The surface covered by the binder ran from an exposed helix, across the loop that follows it, to a neighbouring strand. It belonged to a thioredoxin-like fold domain-containing protein from Candidatus Altarchaeales, and the sequence used may be just one domain of that protein.

Target: MVKLVLYTGTNCPKCPAAHGVVEEVANELGLVNGKDYVVKNIDDEEVMIEALQNQVASTPAIVINNEVAFIGDVPSKEELLKKLK

Starting minibinder, 93 residues: SLEEIIERKAELMQSIVRAFQTTIKIFSKKRDLKKAEKKVERLEELAEEFKNSLLKDDKEIAKKFLKTMKEVREEMGELDDDWEYKYAEKKLN

Structure prediction before any mutation:
């Protein structure tokens, strides 16, 4: 079972593209939003505190099984798939 | 209580230090961030100094911490909004 968190923010130019890549990979792997992955926005103070506690200081960020996989950049579909194998 | 306030502020400072350390580590795979690393070392020193100030909510150390946070982001380059600074400013003032 994979737990993936995508941290986004409102003033985050790269976040829409990162969200798109996560959705493409989730569709291919059959990952269910809310069960296998979630998208959270650091505009919410509780989310922002969670992101800092997960060692994230920039968005977009992808945390997989409590380990930071990508920060500040949009991974390719292939790069994200490789982290989820 | 004063002890609870000091503890919460110190915990926030330490969380920020760890978040910058990890973020810089990942970013350093593509660029030279030695100046940012030195600024994070300064943040870590200030967090320890604040924690060890014994029953004192030291606003001068907190101000130095906030200033150094800005310097870390400047050395890391253009990133998203400075959401962690805005939160820290609210909690440490």
């Amino acid at each position: 079972m994979v737990k993936l968190v995508l941290y986004t923010g409102t003033n985050c130019p790269k976040c829409p593209a990162a969200h798109g890549v996560v959705e493409e990979v989730a569709n291919e792997l059959g990952l269910v939003n809310g069960k296998d992955y979630v998208v959270k926005n650091i505009d919410d103070e509780e989310v922002m505190i969670e992101a800092l506690q997960n060692q994230v200081a920039s968005t977009p960020a992808i945390v997989i099984n409590n380990e930071v996989a990508f920060i500040g950049d949009v991974p390719s579909k292939e790069e994200l798939l490789k982290k989820l194998k | 209580s004063l002890e609870e306030i000091i503890e919460r502020k110190a915990e926030l400072m330490q969380s920020i230090v760890r978040a910058f350390q990890t973020t810089i580590k990942i970013f350093s795979k593509k660029r030279d961030l030695k100046k940012a690393e030195k600024k994070v070392e300064r943040l870590e020193e200030l967090a320890e100094e604040f924690k060890n100030s014994l029953l004192k909510d030291d606003k001068e150390i907190a101000k130095k911490f906030l200033k150094t946070m800005k310097e870390v982001r400047e050395e890391m380059g253009e990133l998203d909004d400075d959401w962690e600074y805005k939160y820290a400013e609210k909690k440490l003032n």

All structures and binding outcomes described here were computed, and none was measured.

At the start, binder helix 1 lay against target Q55, A57, V68 and I71. A binder loop reached target S58 and T59, while helix 4 set W83 among target I42, M48, L52, A57 and S58.

The first design carried Y87L in helix 4, where the tyrosine had rested on target E45, M48 and I49. Predicted affinity rose sharply, and this became the current lead. Leucine kept E45 and M48, and binder S15 and I16 settled onto target L52, although hydrogen bonds to target A57 and S58 were lost elsewhere. The tyrosine's polar hydroxyl may have been poorly accommodated beside this largely nonpolar patch.

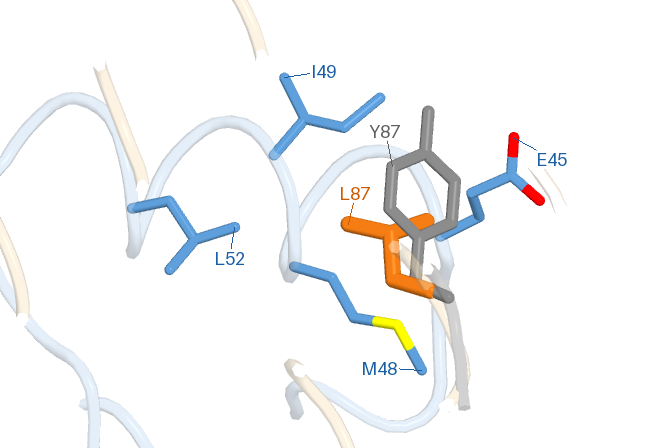
Y87L beside target E45, M48, I49 and L52, with the old side chain gray, the new one orange and target residues blue. Only one of the repeated predictions is pictured each time, with dashes for its possible hydrogen bonds; the text goes by what most predictions agree on, which may be fewer bonds.

Next came A19F in helix 1. The alanine sat against target L52, Q55, V56 and A57. The design ranked far worse than the current lead and was dropped. The complex could not be modelled reliably, which suggested that the ring did not fit where a methyl group had been.

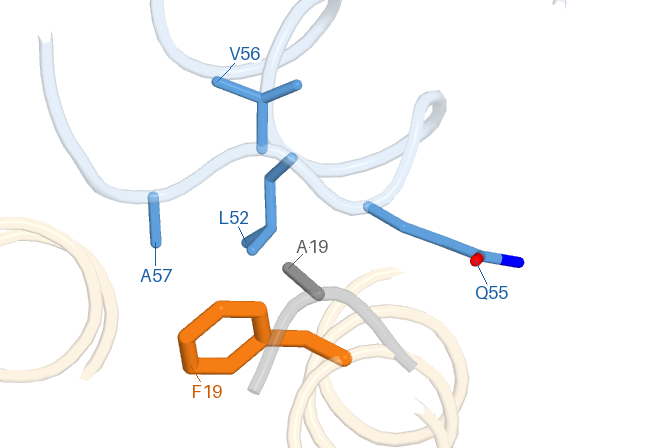
A19F with target L52, Q55, V56 and A57.

L87I moved the branch point of the side chain touching target E45 and M48. Predicted binding was essentially unchanged, so leucine stayed. Isoleucine met the same partners, and the site appeared to accept either aliphatic shape.

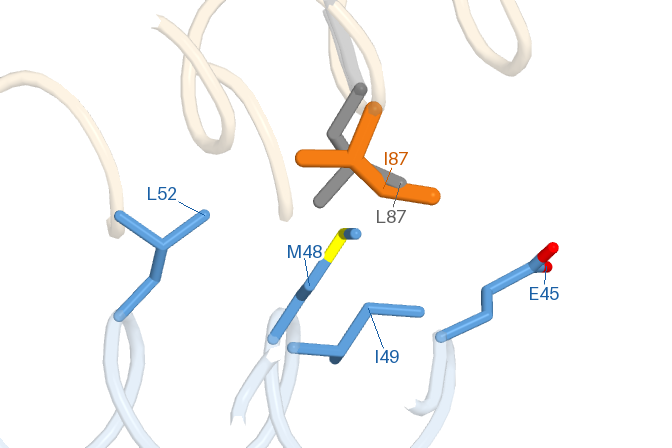
L87I with target E45, M48, I49 and L52.

A19M put a flexible, unbranched chain in place of the alanine facing target L52 and Q55 to A57. The modelled interface deteriorated badly, and alanine was retained. Methionine reached L52, Q55 and A57 but lost V56. Along the same helix, binder S15, F20 and T23 parted from target L52, A57 and I71 respectively, despite some new contacts nearby. The added bulk probably disturbed the seating of helix 1.

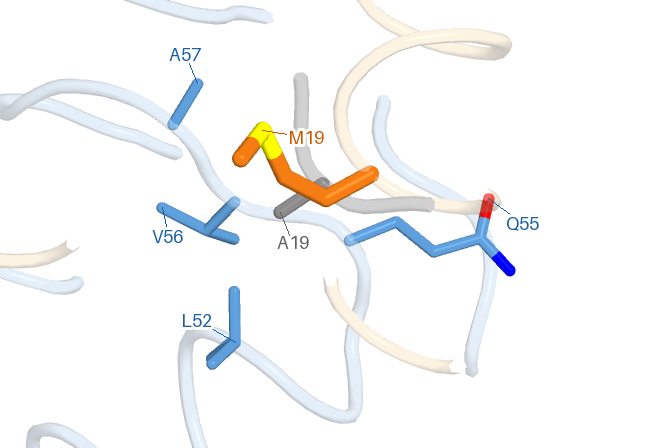
A19M with target L52, Q55, V56 and A57.

A19Y offered the same target residues a ring capable of hydrogen bonding. By the score it was far inferior to the current lead, and it was discarded. No dependable binding arrangement emerged. As with phenylalanine and methionine, lack of room was the likeliest cause.

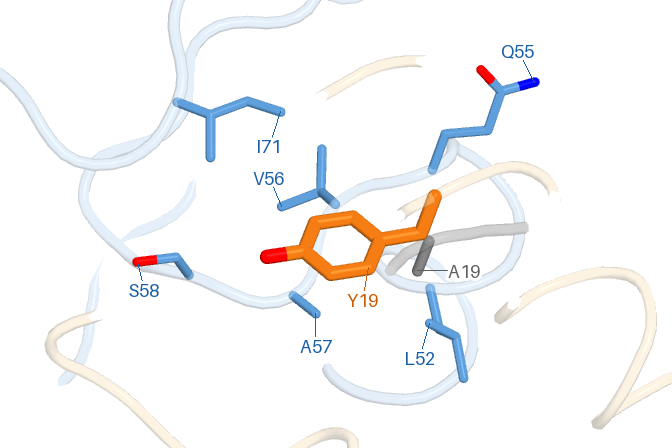
A19Y with target L52, Q55 to S58, and I71.

In the binder loop, D80V replaced an aspartate that by then only grazed target N11, C12, S58, T59 and P60. This design ranked better and became the current lead. Valine itself only brushed target A57 and S58, but its neighbours engaged. Binder D81 formed a backbone-to-backbone hydrogen bond with target A57, and the backbone of binder L79 bonded to target S58, while helix 1 gave up some packing. The benefit seemed to come from a repositioned loop more than from the valine's own contacts.

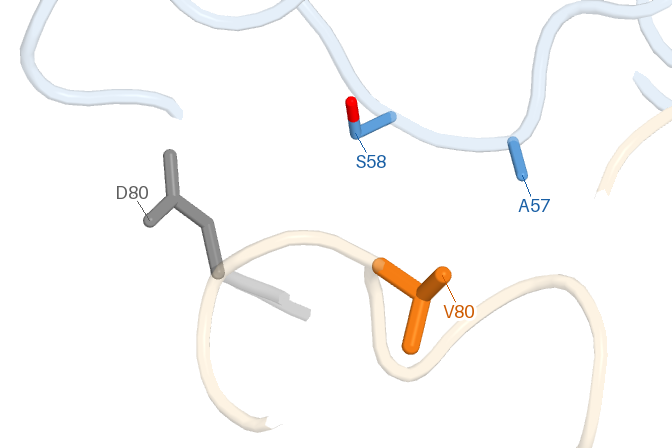
D80V with target A57 and S58, the old binder superimposed on the new pose.

K91R altered a helix 4 lysine that lay against target E45 and formed a salt bridge with it. Predicted affinity held level, and the substitution was not kept. Arginine preserved the bridge, so either positive group apparently served.

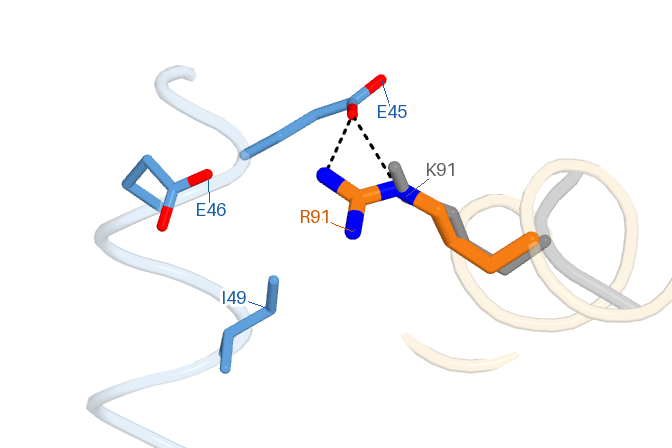
K91R with target E45, E46 and I49.

Y85F removed the hydroxyl from a helix 4 tyrosine with no lasting target contact. The ranking hardly moved, leaving the current lead in place. Phenylalanine also stayed clear of the target, which probably explained the indifference.

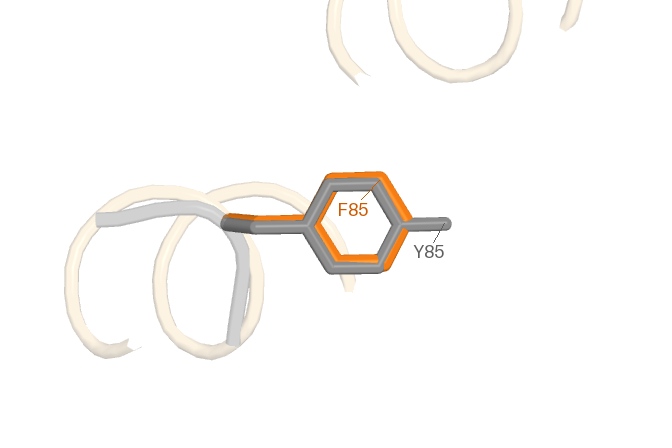
Y85F, with no target residue near enough to be drawn.

One position earlier, E84V replaced a glutamate lying against target A57. Predicted binding was stronger, and the substitution joined Y87L and D80V in the current lead. Valine touched both L52 and A57 of the target. Binder V80 closed onto target A57, and binder D81 took over from L79 in hydrogen bonding to target S58. A compact nonpolar group plausibly suited the leucine and alanine better than a carboxylate, which is costly to strip of water.

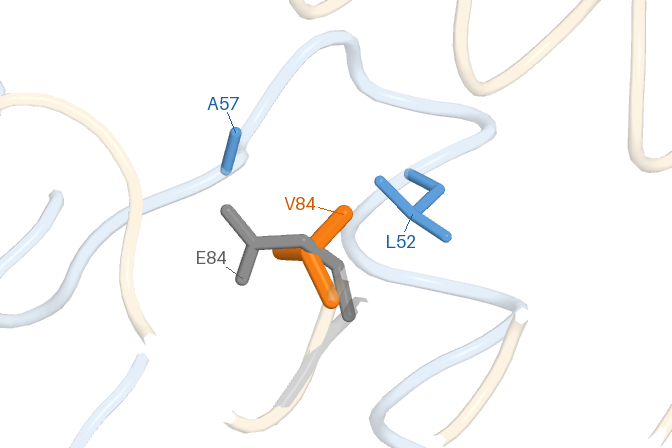
E84V with target L52 and A57.

E78Q neutralised a loop glutamate that only skimmed target S58. The design was on a par with the current lead by the score and was set aside. Glutamine made no persistent contact, suggesting that charge mattered little at this edge.

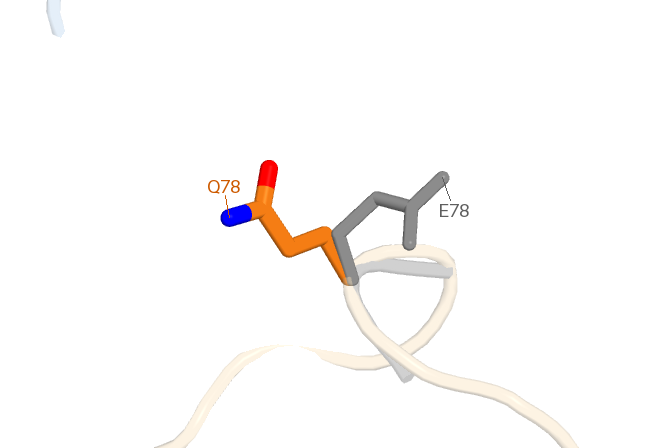
E78Q, with no target residue within drawing range.

K90R exchanged the other helix 4 lysine paired with target E45. The modelled interface neither improved nor deteriorated appreciably, and lysine remained. Arginine made the same salt bridge, apparently adding nothing beyond the charge already there.

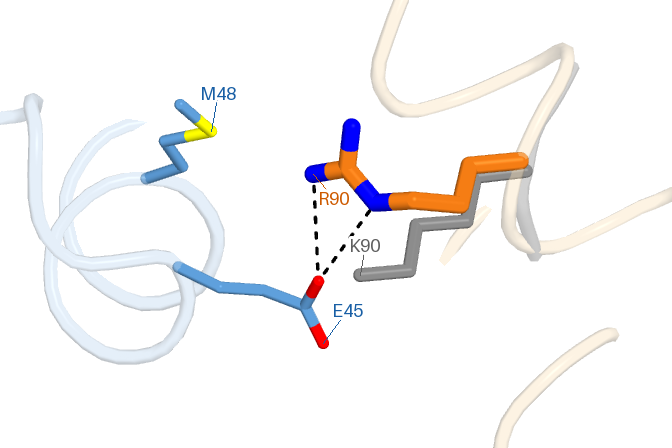
K90R with target E45 and M48.

In helix 1, L12M lengthened a side chain in faint contact with target L52. There was no real shift in predicted affinity, so leucine was kept. Methionine reached target I49, while the hydrogen bond from binder D81 to target S58 disappeared. These changes may have cancelled, or both may have been minor.

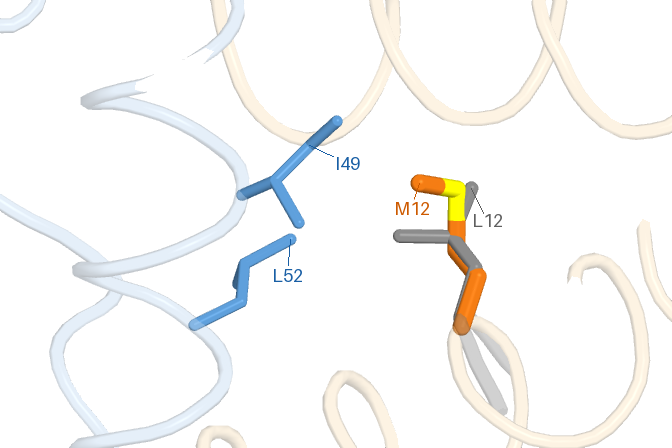
L12M with target I49 and L52.

D81L changed a loop aspartate that hydrogen bonded to target S58 and T59, including the T59 backbone, and whose own backbone paired with target A57. Predicted binding was weaker, and the current lead stood. Leucine kept the backbone pairing and leaned on S58 and T59, but the side-chain hydrogen bonds were gone. Nonpolar contact seemed a poor substitute for a carboxylate beside these hydroxyl and backbone groups.

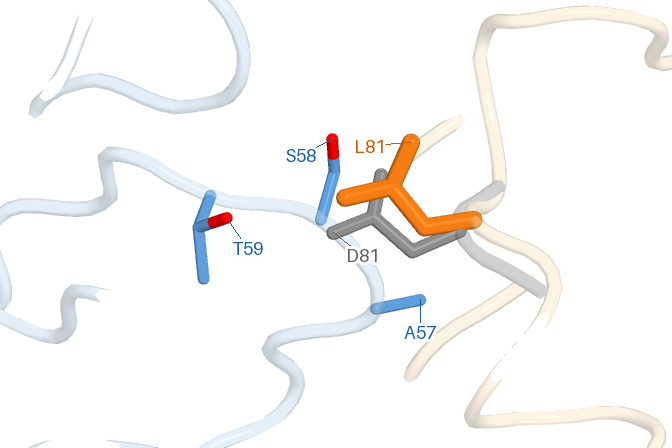
D81L with target A57, S58 and T59.

R18I replaced a helix 1 arginine that scarcely reached target Q55. It ranked alongside the current lead and was not carried forward. Isoleucine made firmer contact with Q55, and binder S15 met target Q53. The contacts did not explain why this brought no benefit.

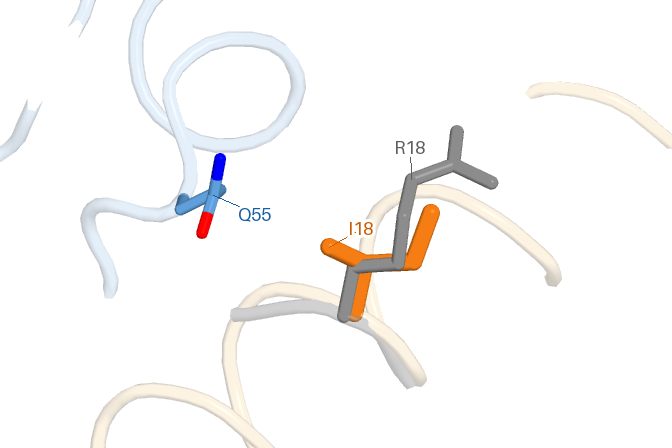
R18I with target Q55.

Further along helix 1, F27Y added a hydroxyl to the ring resting on target I71. The score was much the same, and phenylalanine stayed. Tyrosine kept that contact and hydrogen bonded to the I71 backbone, while binder T23 also touched I71. The new bond may only have repaid the cost of displacing water.

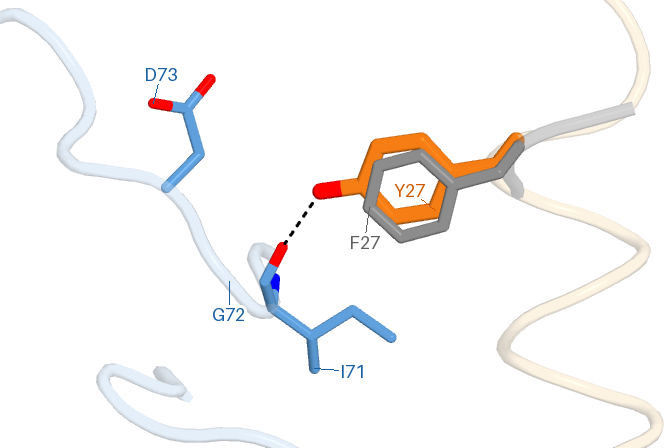
F27Y with target I71, G72 and D73.

L87F put an aromatic ring where leucine touched target E45 and M48. Predicted affinity stayed about level, and leucine was retained. Phenylalanine added target I49, matching the partners of the original tyrosine. That pointed to the hydroxyl, more than ring size, as the tyrosine's drawback, though the two rings were examined in different backgrounds.

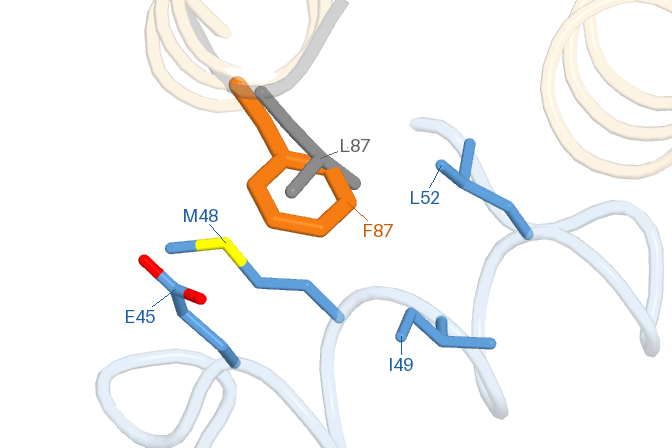
L87F with target E45, M48, I49 and L52.

The best design overall combined Y87L, D80V and E84V. It ranked far better than the start, and its interface was modelled with confidence.

Final sequence: SLEEIIERKAELMQSIVRAFQTTIKIFSKKRDLKKAEKKVERLEELAEEFKNSLLKDDKEIAKKFLKTMKEVREEMGELVDDWVYKLAEKKLN

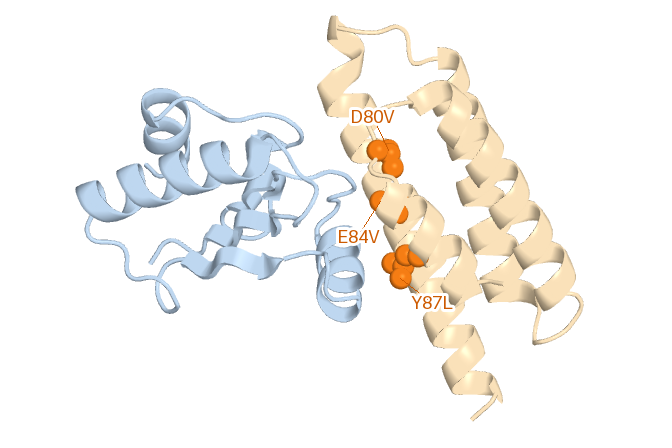
The whole final complex, with the target pale blue, the binder pale orange and side chains that differ from the start as orange spheres.

Taken together, the predictions favored nonpolar cover for target M48, L52 and A57. Binder W83, never varied, sat at the centre of this patch, with valine preferred to glutamate at 84 and leucine, isoleucine or phenylalanine acceptable at 87. In the binder loop they favored valine at 80 beside an aspartate at 81 that could hydrogen bond to target S58 and T59. Helix 1 completed the modelled interface, with S15 and I16 on target L52, a small A19 and a hydrogen-bonding T22 on target Q55, F20 on target A57, and I26 and F27 on target I71. Lysine or arginine served equally at binder 90 and 91, opposite target E45. The predictions argued against bulk at binder 19, tyrosine at 87 and a nonpolar replacement at 81, and they gave little reward for extra contacts around the rim.